The target is prefoldin subunit alpha from Archaea.

Target sequence: MNEQKIKEKYYEYQMTVNQIQQLQQNITNLEKHITELNKIDDNIETITKVELNQETLIPMGNGLFIRGTIKDTSKFIMNVGSGVCVEKTVDEARETVKKQLTEVSSLTDHMKVQVEELMVTIQELQEQIEKMKPE

Starting minibinder sequence: VRILSESEQKKHEEIQSSVFDAVEKVLDDDDGDGDVSVEELENVVSKLRDVYDFFVEILSDDDDDEDDEEILEEVKEEIESKLQLLLLLFSN

Predicted complex (target, then binder):
Amino acid sequence: MNEQKIKEKYYEYQMTVNQIQQLQQNITNLEKHITELNKIDDNIETITKVELNQETLIPMGNGLFIRGTIKDTSKFIMNVGSGVCVEKTVDEARETVKKQLTEVSSLTDHMKVQVEELMVTIQELQEQIEKMKPE
Amino acid sequence: VRILSESEQKKHEEIQSSVFDAVEKVLDDDDGDGDVSVEELENVVSKLRDVYDFFVEILSDDDDDEDDEEILEEVKEEIESKLQLLLLLFSN
Repeated sequence: MNEQKIKEKYYEYQMTVNQIQQLQQNITNLEKHITELNKIDDNIETITKVELNQETLIPMGNGLFIRGTIKDTSKFIMNVGSGVCVEKTVDEARETVKKQLTEVSSLTDHMKVQVEELMVTIQELQEQIEKMKPE
Repeated sequence: VRILSESEQKKHEEIQSSVFDAVEKVLDDDDGDGDVSVEELENVVSKLRDVYDFFVEILSDDDDDEDDEEILEEVKEEIESKLQLLLLLFSN
């Protein structure tokens, strides 16, 4: 039994595990982003039904509110980078969200396929290492 | 906070659309066989550079420049992060 070959297979196994862990972490982050984008789309839908110029509570975070009115729900201000903003209509904002959802979902699906392939590779490496042991 | 003019917004939308199309082409050509063209990846990098250049142009109109450098660094970091995700898909 060549112990050096077993060590090389074990190293290959560990590299594959690390690669899977990296991909799974990125998948988790991308799925969180998808959830946030879907929430934004729901909020856009909801805000178009709000009656203008009626008093409402504006959240400031951590259960803190200020009284205000909504004067315009026909356009949104969208941050496109570090405080640089654009104005978008409801339809434009929803289209932007849909394009972002498409891109993030496609990336996520590709990463999931790659994880499935690497999991097959891990199973094969485990079987090879087990067959090389003298016990 | 700076709100872009209508002409600046239109230019931004065109650049973002070209980035989206370039990324979509890379993802569509990776249909599971792993034959992603270096040329397609270089095109994505080129379109991401157009995003950076857009911000440089917009910020050059303002001589209050300390915040501008921080904004550009954040844009650069976002671009590099997106590129790193794409490269992870095609690395071994």

Every structure and binding outcome described here comes from prediction, and nothing was measured.

## Variant 1: V1M

With V1M, the modelled interface improved, and the variant became the incumbent. Valine in the binder's N-terminal loop had rested against C85 on a target strand, and methionine kept that partner. Its longer, more flexible side chain may have fitted the cysteine more closely.

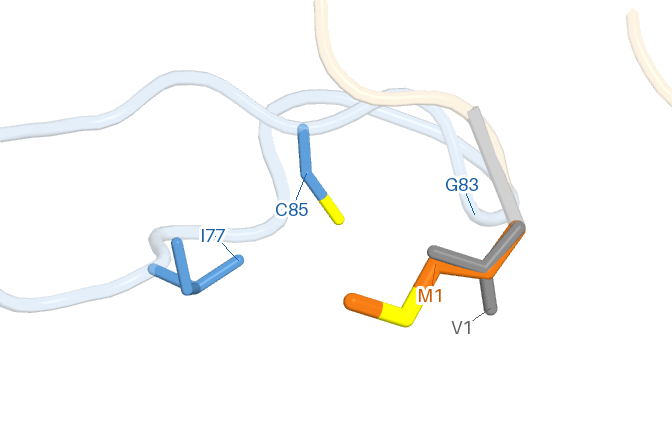
V1M beside target I77, G83 and C85, with the old side chain gray, the new one orange and target residues blue. Throughout, dashed lines are the polar contacts of just the one model drawn; the discussion ignores those that don't recur across predictions.

## Variant 2: K82R and L89V

K82R and L89V, both in the binder's third helix, together improved the modelled interface and were kept. Arginine preserved lysine's salt bridge to target E103. Valine, like leucine, lay against target H110 and M111 and made a backbone hydrogen bond to Q114. Binder F20 lost touch with target E103. Arginine's broader charged group or valine's compactness may have helped, but their effects were not separated.

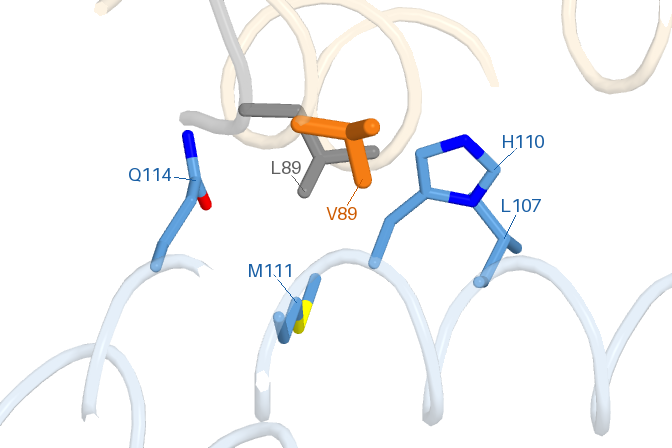
L89V with target L107, H110, M111 and Q114.

## Variant 3: Q9N, L27F and V89L

The modelled interface deteriorated under Q9N, L27F and V89L, so the incumbent stayed. In the binder's first helix, the shorter N9 still hydrogen-bonded to the backbone of target E87 but no longer packed against that residue. F27 added target S106 to leucine's partners, L107 and H110, while losing a backbone hydrogen bond to H110. Restoring leucine at binder position 89 came with loss of the bond to target Q114. Any of these losses could have contributed.

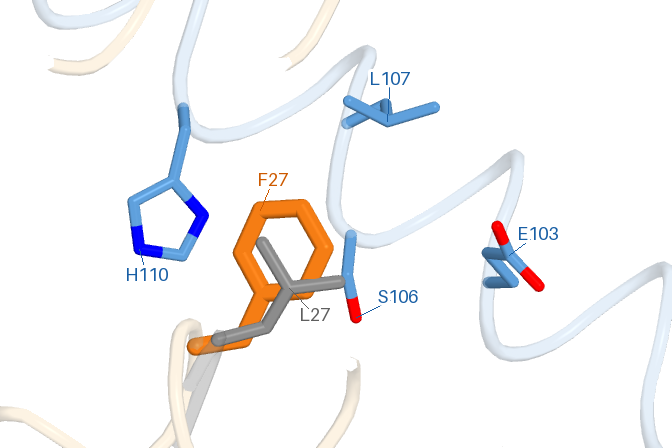
L27F with target E103, S106, L107 and H110.

## Variant 4: R2K and L27F

Pairing R2K with L27F left the modelled interface essentially unchanged, and neither was adopted. Binder residue 2 bonded to target G83 and C85 backbone to backbone, which lysine could do as well as arginine. F27 again traded a hydrogen bond for wider coverage, and binder L85 gained contact with target L107. This cast suspicion on Q9N or V89L in the previous variant.

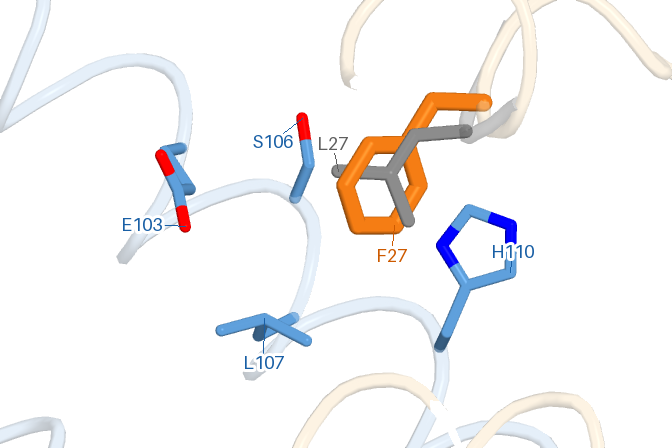
L27F among target E103, S106, L107 and H110.

## Variant 5: L4E and I58M

L4E with I58M made the modelled interface deteriorate sharply, and the variant was discarded. The prediction gave no reliable placement for the binder. Its L4 had covered target V84 and V86 while pairing its backbone with C85, whereas I58, in its second helix, had only grazed V84. A charge against those valines was the likelier problem, although I58M could not be excluded.

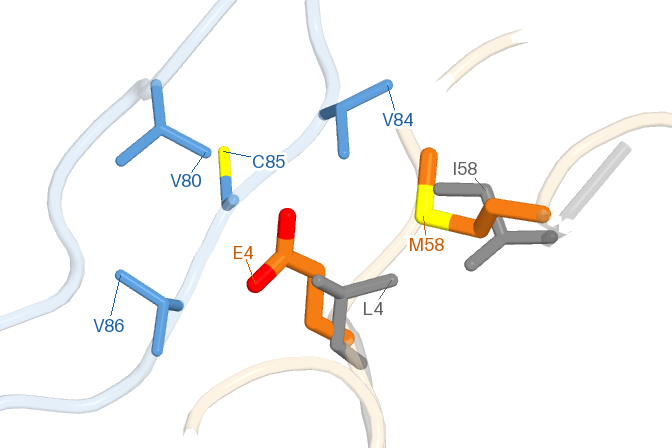
L4E and I58M with target V80, V84, C85 and V86.

## Variant 6: L27Y, F55W and L85A

Combining L27Y, F55W and L85A caused a large deterioration in the modelled interface, and the incumbent stood. Binder Y27 covered target S106, L107 and H110 without leucine's backbone hydrogen bond. W55 kept phenylalanine's partners, target V80, G81 and V84. Binder A85 settled against target L107 but gave up light contacts with N26, L30 and M111, and binder F90 reached H110. Crowding by tryptophan or a gap left by alanine was possible, but the contacts did not explain so large a drop.

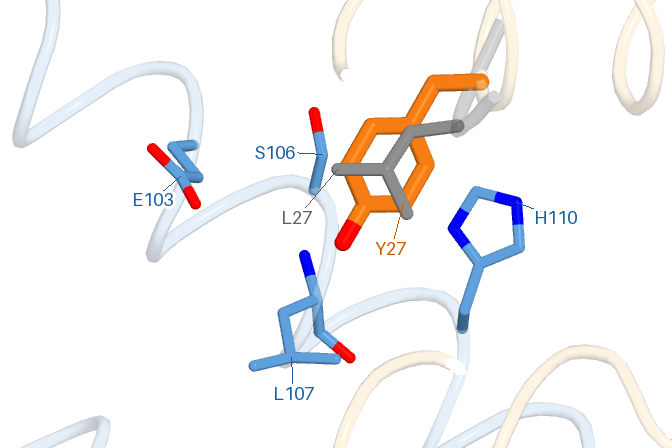
L27Y with target E103, S106, L107 and H110.

## Variant 7: E24M

On its own, E24M made the modelled interface deteriorate severely and was dropped. The binder could no longer be placed with any certainty. Its E24, in the first helix, had made no lasting contact with the target, so no lost interaction accounted for the result.

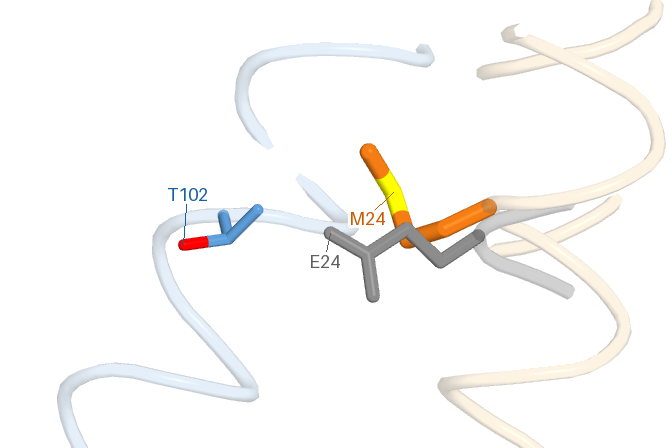
E24M near target T102, with the variant laid onto the earlier design's pose.

## Variant 8: E13D, L27F and L88I

The modelled interface improved with E13D, L27F and L88I, and all three entered the incumbent. Binder D13 held the salt bridge to target K88 on a shorter side chain. F27 spread across target S106, L107 and H110, and binder L85 again gained L107. Binder I88 only brushed target L23, N26, M111 and Q114, where leucine had rested firmly on the first three. Since L27F had brought no net gain alongside R2K, the benefit may have come from the other mutations or the combination.

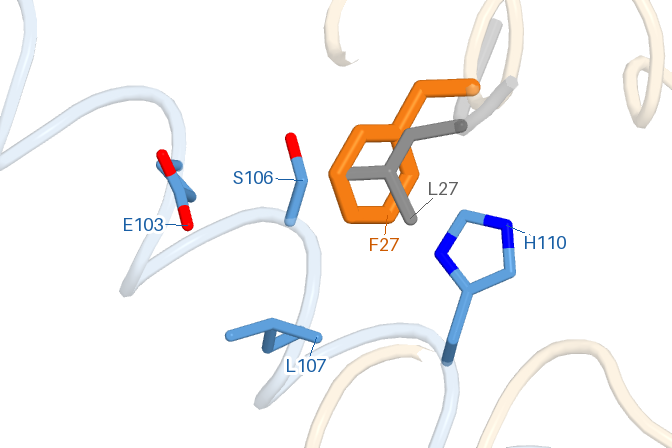
L27F alongside target E103, S106, L107 and H110.

## Variant 9: R2K and E24M

Under R2K and E24M, the modelled interface deteriorated greatly, and both were set aside. No dependable binding arrangement emerged. Binder R2 had made backbone bonds to target G83 and C85, which lysine had preserved in variant 4. Suspicion therefore fell on E24M, although the glutamate still had no stable target partner.

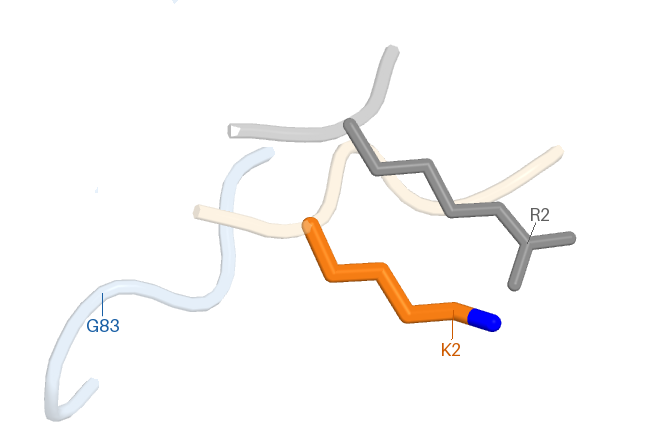
R2K beside target G83.

## Variant 10: H12L and L85D

H12L and L85D led the modelled interface to deteriorate, leaving the incumbent in place. In the binder's first helix, L12 touched target V80 as histidine had. D85, in the third helix, remained against target L107, where a carboxylate would probably pay for shedding water without finding a charged partner. Elsewhere, binder I71 gained target V84, binder I88 gained M111 and binder F55 lost G81. The aspartate was a plausible cause, but was not tested alone.

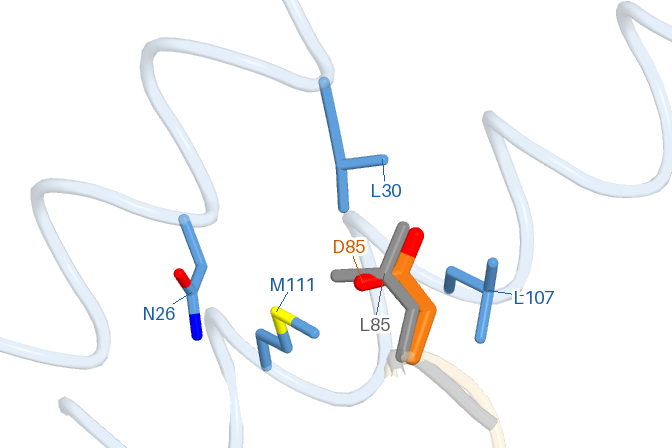
L85D with target N26, L30, L107 and M111.

## Variant 11: L4Y and L86V

A steep deterioration of the modelled interface followed L4Y and L86V, and neither was retained. The binder's position became uncertain. Tyrosine may have been too bulky for the place binder L4 filled over target V84 and V86. In the third helix, valine may have been too short to replace binder L86 against target L107.

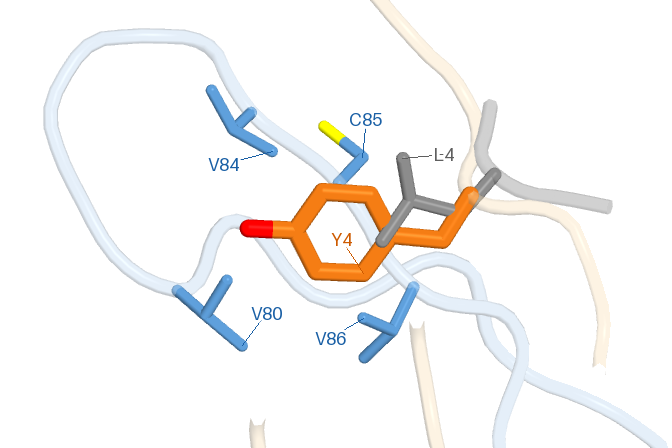
L4Y with target V80, V84, C85 and V86.

## Variant 12: H12Y and D30L

H12Y and D30L improved the modelled interface, giving a new incumbent. Binder Y12 offered target V80 a larger aromatic face. Binder L30, in the first helix, replaced aspartate's hydrogen bond to target H110 with nonpolar packing, while neighbouring D31 took over the bonding role. Binder L85 gained target N26 and M111, though F55 lost G81 and V89 lost its backbone bond to Q114. Holding target H110 by both packing and a hydrogen bond may have outweighed those losses, with or without help from tyrosine.

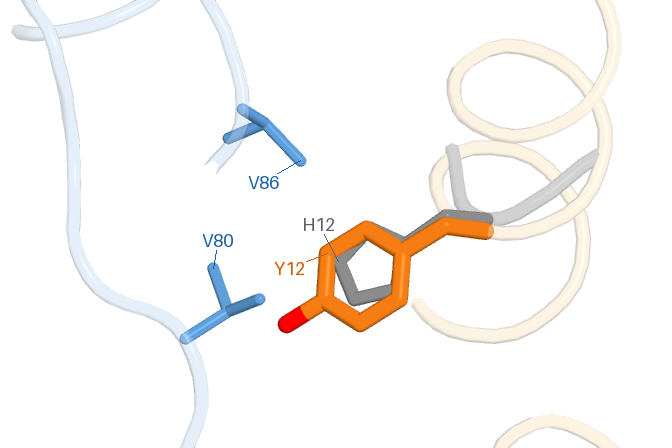
H12Y with target V80 and V86.

## Variant 13: R2K, E24M and V75M

With R2K, E24M and V75M, the modelled interface held about level, and the incumbent was retained. Binder K2 kept the backbone bonds to target G83 and C85. M24 lay against target T102 and E103, where glutamate had only skimmed T102. M75, in the binder's third helix, reached target G81 and V84, which valine had not. E24M was thus tolerated here, perhaps because of V75M or the mutations adopted in variant 12, but the added contacts brought no net gain.

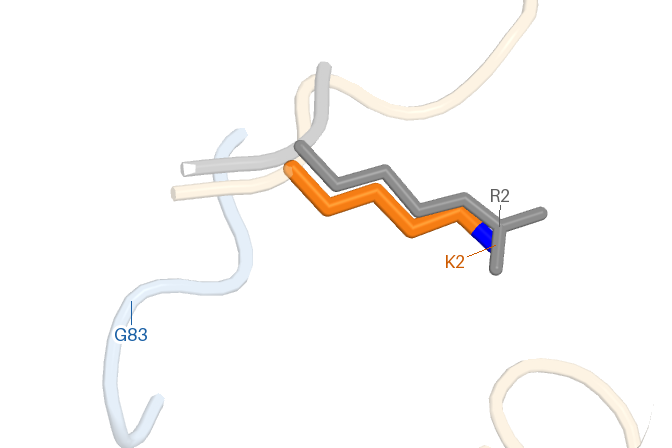
R2K next to target G83.

## Variant 14: F20Y, F27S and N92S

The modelled interface deteriorated markedly with F20Y, F27S and N92S, and the variant was rejected. Binder Y20 stayed against target K99, and the terminal S92 kept its contact with target Q114 and added a hydrogen bond. S27, however, made only glancing contact with target S106, leaving L107 and H110 without the ring's cover. Binder L86 also lost target E103. Removing that broad nonpolar surface was the most likely cause.

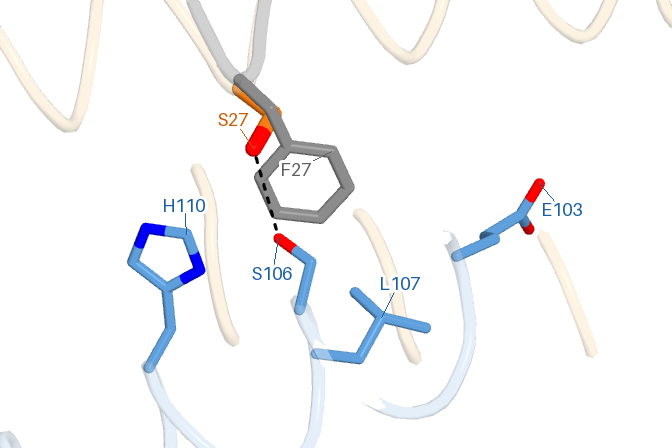
F27S with target E103, S106, L107 and H110.

## Variant 15: E77K

E77K made no appreciable difference to the modelled interface and was not carried forward. Neither side chain at this position in the binder's third helix engaged the target consistently, which probably explained why reversing the charge mattered so little.

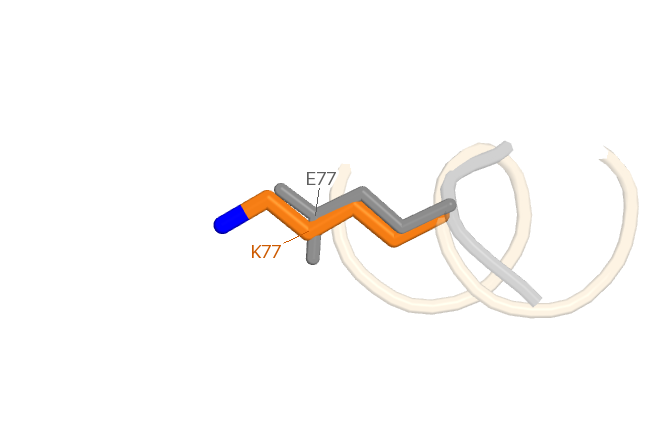
E77K, with no target residue close enough to be drawn.

## Variant 16: F55L and V89Y

After F55L and V89Y, the modelled interface deteriorated drastically, and the incumbent remained. The prediction could not settle on a bound arrangement. Binder F55 had covered target V80 and V84, and V89 had nestled against target L107, H110 and M111. Leucine may have underfilled the first site, tyrosine may have crowded the second, or both.

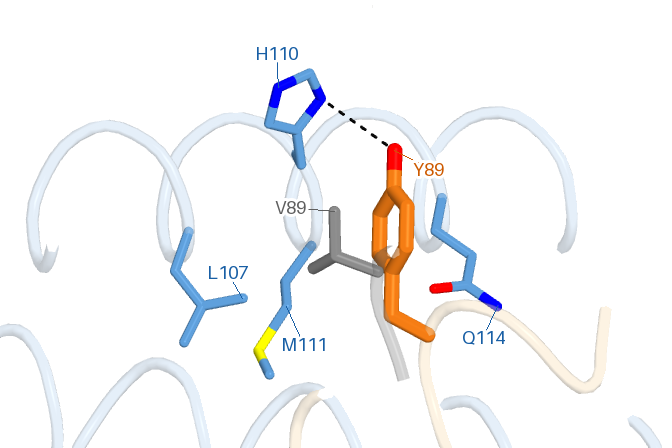
V89Y with target L107, H110, M111 and Q114.

## The final design

Variant 12 was the best overall, carrying V1M, H12Y, E13D, L27F, D30L, K82R, L88I and L89V. Its modelled interface was greatly improved over the start and was predicted with confidence.

Final sequence: MRILSESEQKKYDEIQSSVFDAVEKVFDDLDGDGDVSVEELENVVSKLRDVYDFFVEILSDDDDDEDDEEILEEVKEEIESRLQLLLIVFSN

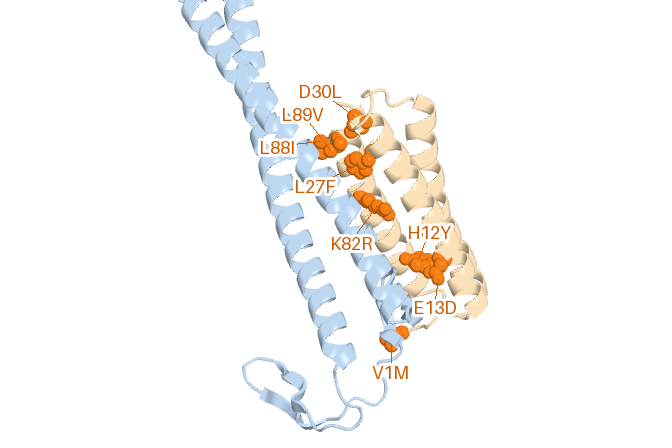
The whole final complex, with the target pale blue, the binder pale orange and side chains that differ from the start as orange spheres.

## What the target wants

Along the target's strands, the predictions favored backbone pairing from binder residues 2 and 4 to G83 and C85, with methionine at position 1 against C85. They favored nonpolar cover for target V80, V84 and V86 from binder L4, Y12 and F55. Binder Q9 bonded to the backbone of target E87, and an acid at position 13 met target K88.

On the target's helices, they favored hydrophobic side chains around L107, H110 and M111: a ring at binder position 27, leucines at 30, 85 and 86, and a compact valine at 89. Binder D31 supplied a hydrogen bond to target H110, and a basic residue at position 82 paired with target E103.

The predictions argued against acids at binder positions 4 and 85, serine at 27, tyrosine at 4 or 89, and smaller side chains at 55, 85 or 86, though each was tried only alongside other mutations. E24M was also a risk, despite the glutamate's minimal contact with the target.